The target was PatD, a heterocyst frequency control protein from a cyanobacterium.

Target sequence: MLPKSHFPLLSDWLNLLVEFQKIFTSNSDDIDQIFSQWRKIQNYLQTEIMTFEENNIDISAFPQWQSWQRETHRYWKLINTELLFWKSSVSPSTKQKRKESVLQHLQGMIQLTIKNQ

Starting minibinder: MSSSLKKSIKRQLRRFLRRFRRAAENGTFDPDDAQDFFLDYYRYFPDDDDAMDVLDDFLEELLRLLAAARRS

Every structure and effect described here was a model's prediction, and none was tested by experiment.

## Mutant 1: Gln35→Val + Asp56→Trp

We began with the starting design as our template, the best binder so far. Its Gln35, on helix 2, lay against the target's Phe85 and Arg98 and hydrogen-bonded to Ser89, Arg98 and the Phe85 backbone. Its Asp56, on helix 3, formed a salt bridge with target Lys77. Mutating both brought a large regression in predicted binding. The binder could no longer be placed reliably. Valine's side chain cannot hydrogen-bond and tryptophan is bulky, so either might have been responsible.

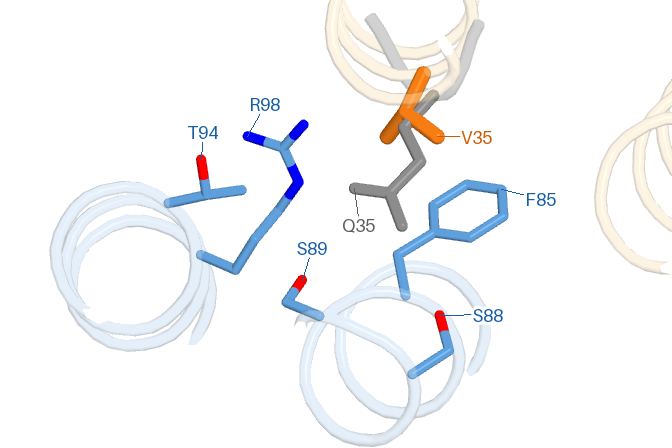
Gln35→Val near Phe85, Ser89 and Arg98, with the old side chain gray, the new one orange and target residues blue. Throughout, dashed lines are the polar contacts of just the one model drawn; a bond that most other predictions lack is treated as absent in the text.

## Mutant 2: Leu62→Lys

Leu62, on the binder's helix 3, rested against target Phe85. Introduced into the template, Leu62→Lys produced a loss in predicted binding. Again no dependable arrangement emerged, plausibly because a charge suited this aromatic neighbor poorly.

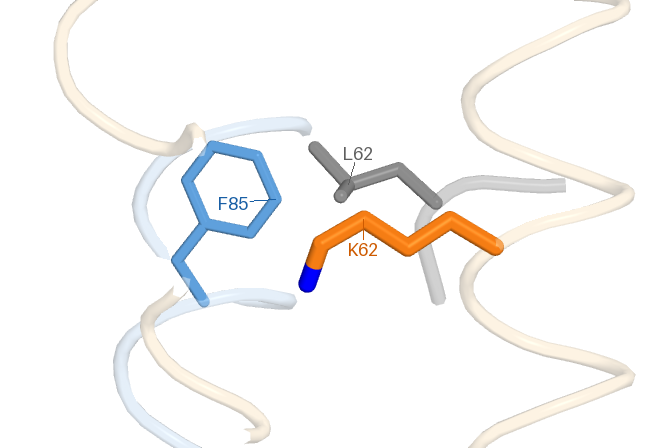
Leu62→Lys beside target Phe85.

## Mutant 3: Asp47→Glu

Asp47, in a binder loop, only grazed target Arg74. The Asp47→Glu mutant was predicted to be neither stronger nor weaker than the template, which we kept. Glu47 made a backbone hydrogen bond to Arg74 and binder Arg43 paired with target Glu82, among other shifts, but binder Tyr42 lost its bond to Thr81. The changes may have canceled.

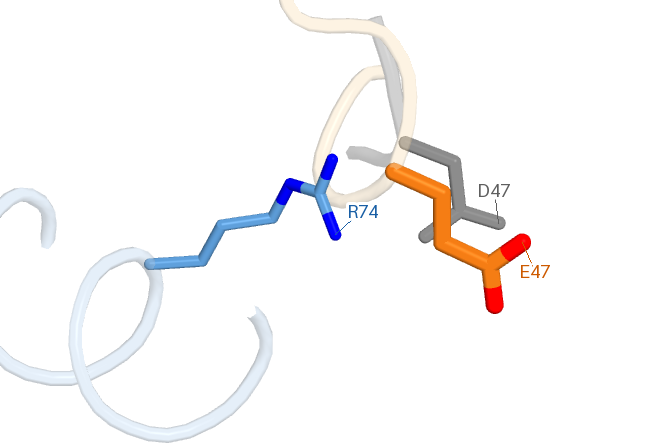
Asp47→Glu beside target Arg74.

## Mutant 4: Arg43→Tyr

In the template, Arg43 on helix 2 had no lasting contact with the target. When Arg43→Tyr was introduced, predicted binding improved, and this became the template. The tyrosine lay against target Leu78 and hydrogen-bonded to Glu82. A ring tipped with a hydroxyl seemed well matched to a patch offering both a nonpolar surface and an acid.

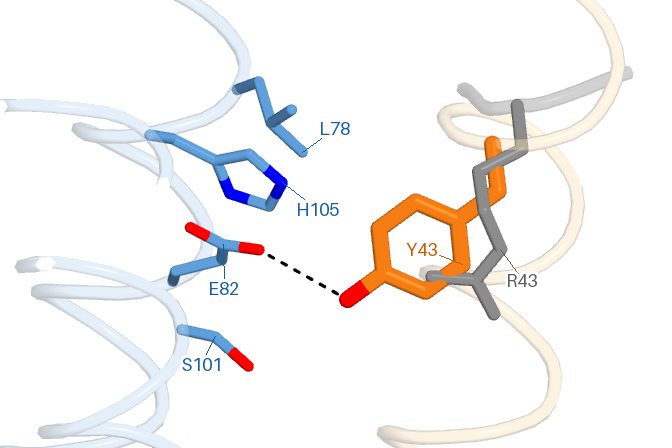
Arg43→Tyr near target Leu78, Glu82 and His105.

## Mutant 5: Leu59→Glu

Leu59, on helix 3, covered the target's Thr81 and Phe85. For Leu59→Glu, the prediction was a regression from the template. Glutamate hydrogen-bonded to Thr81 but left Phe85, and binder Tyr42 lost its own Thr81 bond. The new polar contact probably could not repay the lost hydrophobic one.

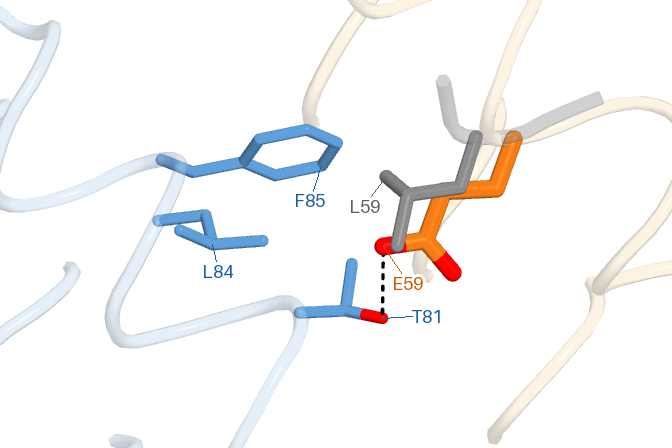
Leu59→Glu near target Thr81, Leu84 and Phe85.

## Mutant 6: Gln35→Asp + Leu59→Arg

Here the binder's Gln35 bonded to target Ser88, Ser89, Arg98 and the Phe85 backbone, while Leu59 still covered Thr81 and Phe85. Together, the mutations produced a large loss in predicted binding. Asp35 formed a salt bridge with Arg98 but gave up the serine and backbone bonds. Arg59 bonded to Thr81 and brought a charge against Leu84 and Phe85. Either change could have hurt.

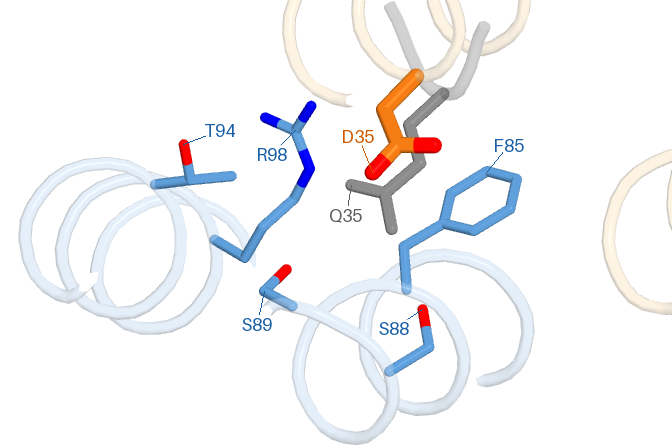
Gln35→Asp near target Phe85, Ser88, Ser89 and Arg98.

## Mutant 7: Asp32→Gln

Asp32, on helix 2, touched and hydrogen-bonded to target Thr94. The Asp32→Gln mutant was computed to bind about as well as the template and was not retained. Glutamine preserved both interactions, suggesting that a negative charge was dispensable here.

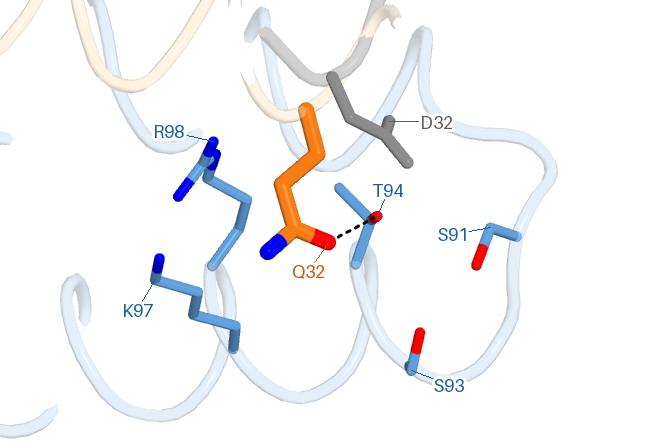
Asp32→Gln near target Thr94, Lys97 and Arg98.

## Mutant 8: Leu66→Tyr

Leu66 was another helix 3 leucine leaning on target Phe85. With Leu66→Tyr, predicted binding was greatly weakened. The tyrosine left Phe85 for Ser88, bonding to its backbone, and binder Leu63 lost touch with target Leu84. The larger ring probably did not fit the leucine cluster.

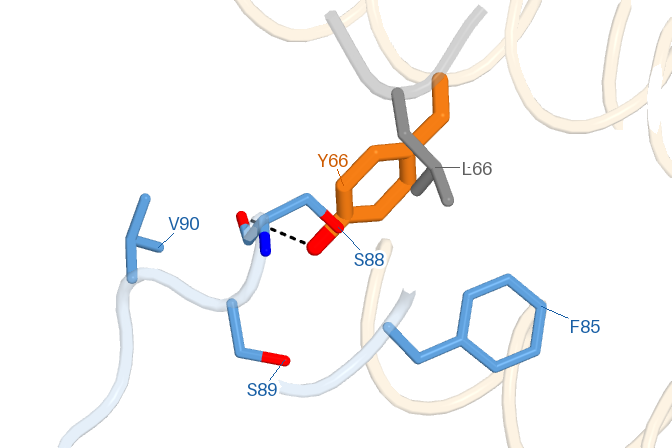
Leu66→Tyr near target Phe85, Ser88 and Val90.

## Mutant 9: Asp32→Glu + Tyr42→Met

The binder's Asp32 held target Thr94, while Tyr42, on helix 2, lay across Lys77, Leu78 and Thr81 and hydrogen-bonded to Thr81. The predicted result was an improvement on the template, and both mutations were carried forward. Glu32 kept Thr94, adding a salt bridge to Lys97 and a backbone bond to Arg98. Met42 kept tyrosine's neighbors without the hydrogen bond, and some polar contacts disappeared elsewhere. Longer reach or more flexible packing might have helped; this mutant could not separate them.

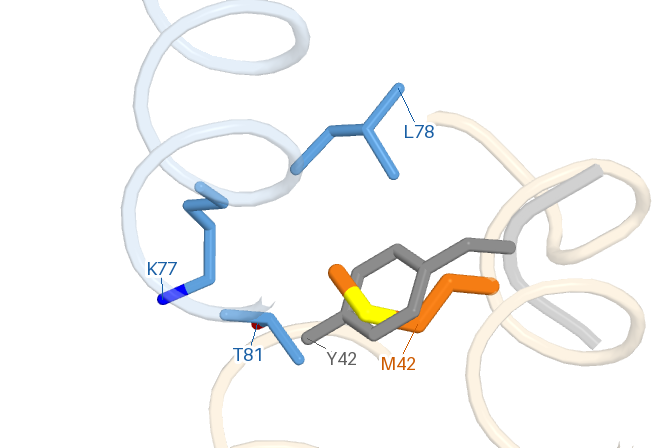
Tyr42→Met near target Lys77, Leu78 and Thr81.

## Mutant 10: Asp56→Met

The binder's Asp56 still formed its salt bridge with target Lys77. Asp56→Met produced a gain in predicted binding and joined the template. Methionine lay along Lys77 instead, while binder Gln35 and Tyr43 recovered hydrogen bonds. Lysine has a long hydrocarbon stem, and covering it may have been worth more than pairing with its charge.

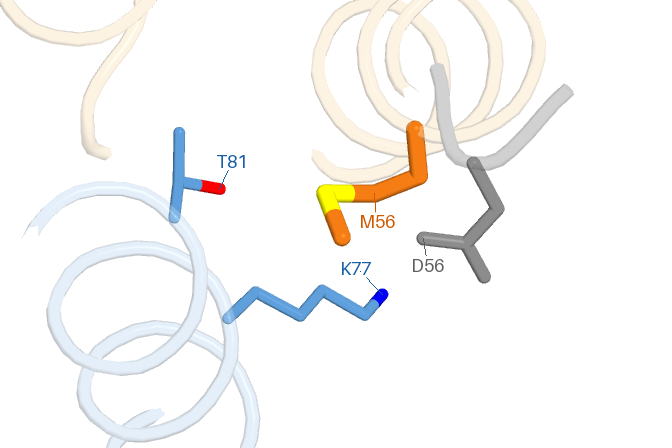
Asp56→Met near target Lys77 and Thr81.

## Mutant 11: Phe38→Val + Leu66→Lys

Phe38, on the binder's helix 2, contacted target Thr81 and Phe85, and Leu66 also met Phe85. This double mutant was predicted to be much the weaker binder. Its position on the target became uncertain. Shrinking one residue and charging the other probably stripped hydrophobic cover from Phe85, though their shares were unknown.

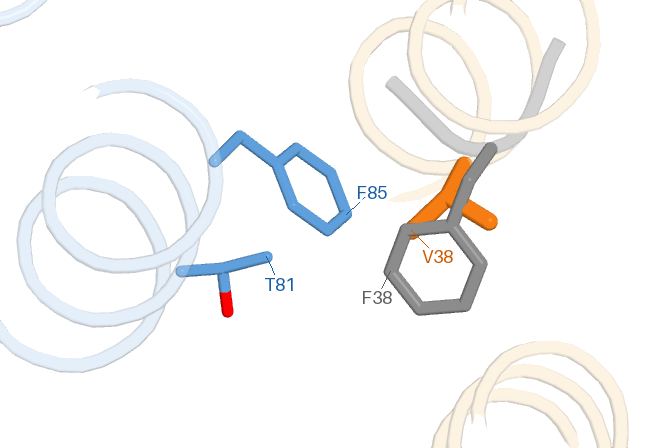
Phe38→Val near target Thr81 and Phe85.

## Mutant 12: Ile9→Leu

Ile9, on the binder's helix 1, had no persistent target contact. When Ile9→Leu was introduced, predicted binding improved, and we kept it. Leucine made no such contact either, so the interface offered no explanation. Its greater preference for helices might have steadied the binder's fold.

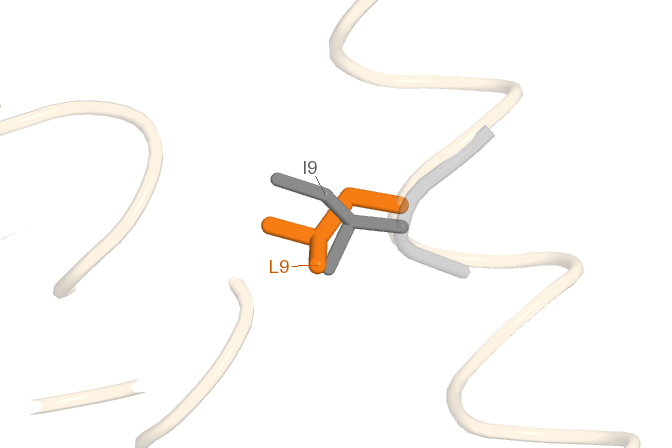
Ile9→Leu, with no target residue close enough to draw.

## Mutant 13: Met56→Arg

The binder's Met56 lay along target Lys77. Met56→Arg gave a predicted regression from the template. Arginine found no stable partner, and binder Tyr43 lost its contacts with Glu82 and His105. Repulsion from the positive Lys77 was a likely cause.

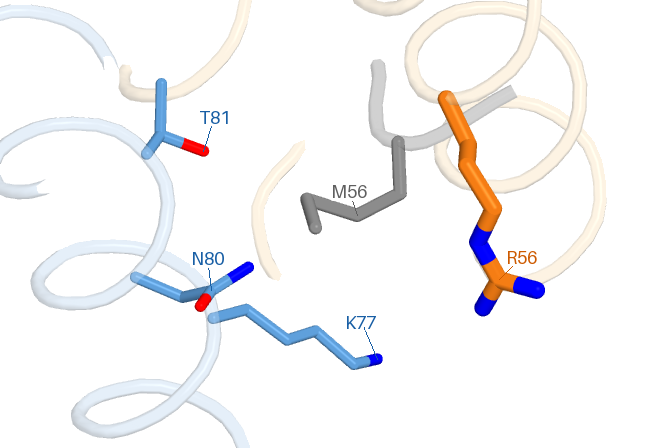
Met56→Arg near target Lys77, Asn80 and Thr81.

## Mutant 14: Met56→Tyr

We started again from Met56 against target Lys77. Met56→Tyr produced no net change in predicted binding, so methionine stayed. Tyrosine also covered Lys77 and added a hydrogen bond to Asn80, without evident benefit. An uncharged surface against the lysine seemed to be what mattered.

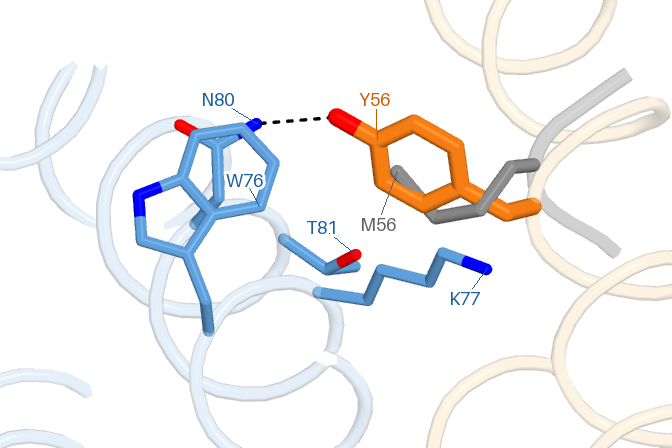
Met56→Tyr near target Trp76, Lys77 and Asn80.

## Mutant 15: Pro46→Met + Met52→Leu

Pro46, in the binder's loop, hydrogen-bonded through its backbone to target Arg74, while Met52, on helix 3, touched Arg74 and Lys77. The double mutant was predicted to be the stronger binder and became the template. Met46 kept the backbone bond and settled against Arg74 and Leu78. Leu52 touched only Arg74, which lost its salt bridge to binder Asp47. Added nonpolar contact may have outweighed that loss, but neither mutation was tried alone.

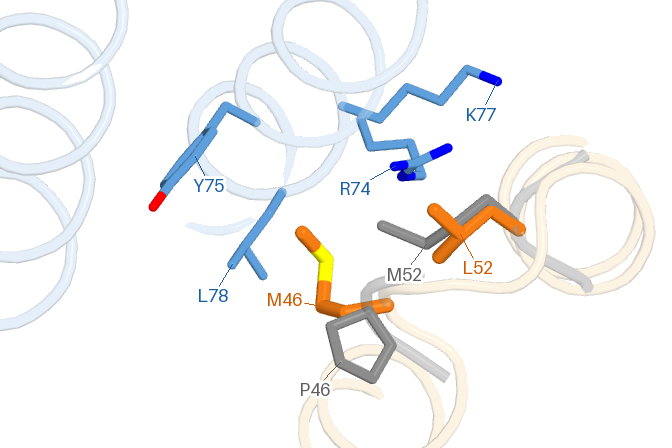
Pro46→Met + Met52→Leu near target Arg74, Lys77 and Leu78.

## Mutant 16: Gln35→Leu

The binder's Gln35 still linked target Phe85, Ser88, Ser89 and Arg98. With Gln35→Leu alone, predicted binding was weakened. Leucine touched only Phe85, and binder Glu32 swung from Thr94 and Lys97 to Ser89 and Arg98. This supported the inference that glutamine's amide, which both donates and accepts hydrogen bonds, mattered here.

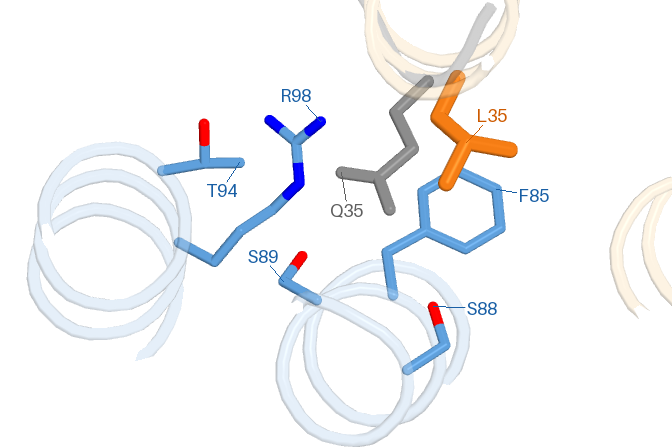
Gln35→Leu near target Phe85, Ser88, Ser89 and Arg98.

## Mutant 17: Phe38→Ile + Leu52→Val

The binder's Phe38 lay over target Thr81 and Phe85, and Leu52 against Arg74. The pair of mutations gave a large predicted regression. Ile38 reached only Phe85, Val52 shifted to Lys77, and binder Leu62 lost Phe85. Both replacements were smaller and beta-branched, so either could have loosened the packing or strained its helix.

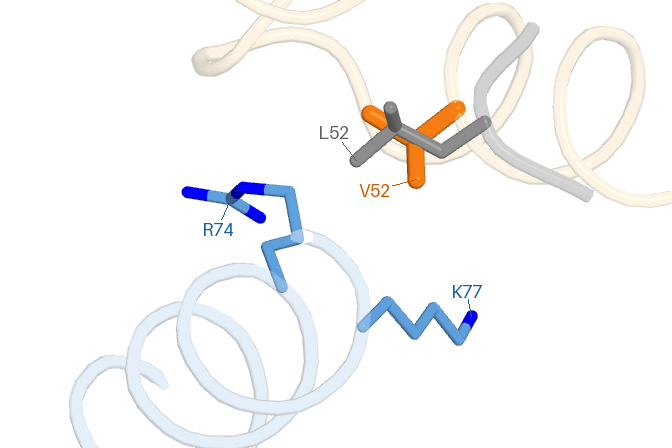
Leu52→Val near target Arg74 and Lys77.

## Mutant 18: Glu32→Asp

The binder's Glu32 held target Thr94 and formed a salt bridge with Lys97. Restoring aspartate produced essentially no change in predicted binding, and glutamate stayed. Asp32 kept Thr94 but lost the bridge, which therefore seemed to add little. That pointed to Tyr42→Met as the likelier source of mutant 9's gain, although the template had since changed.

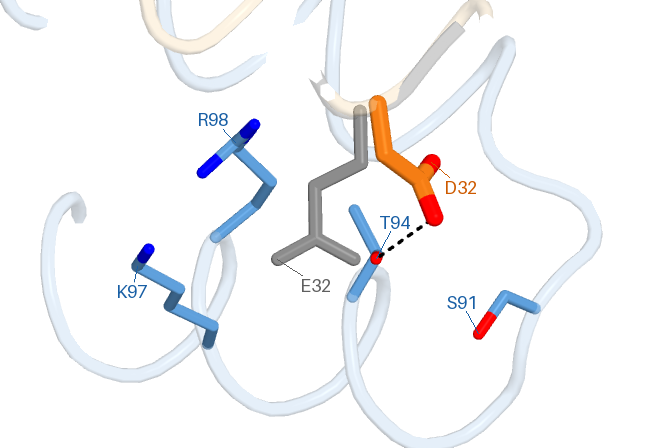
Glu32→Asp near target Thr94, Lys97 and Arg98.

## What PatD asked of a binder

The best design was mutant 15, carrying Ile9→Leu + Asp32→Glu + Tyr42→Met + Arg43→Tyr + Pro46→Met + Met52→Leu + Asp56→Met. It was predicted to bind far better than the start, with a confidently modelled interface.

Final sequence: MSSSLKKSLKRQLRRFLRRFRRAAENGTFDPEDAQDFFLDYMYYFMDDDDALDVLMDFLEELLRLLAAARRS

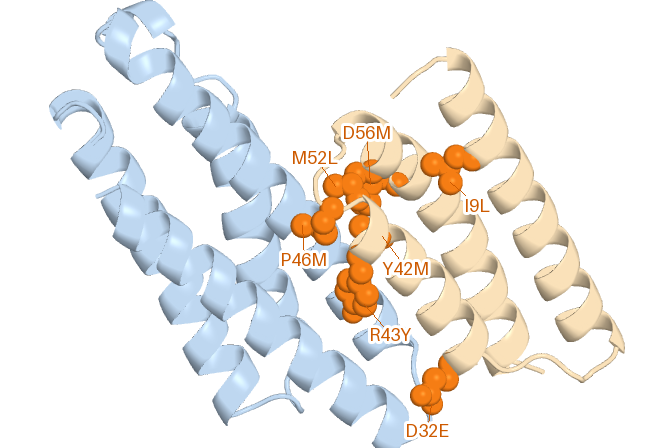
The final complex, with the target pale blue, the binder pale orange and side chains that differ from the start as orange spheres.

The predictions favored a hydrophobic collar around target Phe85, built from binder Phe38, Leu39, Leu59, Leu62, Leu63 and Leu66. Beside it, they favored glutamine at binder position 35, bonding to the target's Ser88, Ser89, Arg98 and Phe85 backbone.

Along the target's Arg74, Lys77, Leu78 and Glu82, they favored uncharged side chains with ample nonpolar surface: Met42, Tyr43, methionine or tyrosine at 56, and Met46 with Leu52 as a pair. Binder Asp36, Asp49 and Asp53 supplied salt bridges to the target's basic residues, though their value went untested. Position 32 accepted aspartate, glutamate or glutamine against target Thr94, and leucine was preferred at 9, away from the interface.

The changes to avoid, by these predictions, were charges in the collar, tyrosine at 66, arginine facing Lys77 and replacement of Gln35. Shrinking Phe38 was also suspect, though it was only tried alongside other mutations.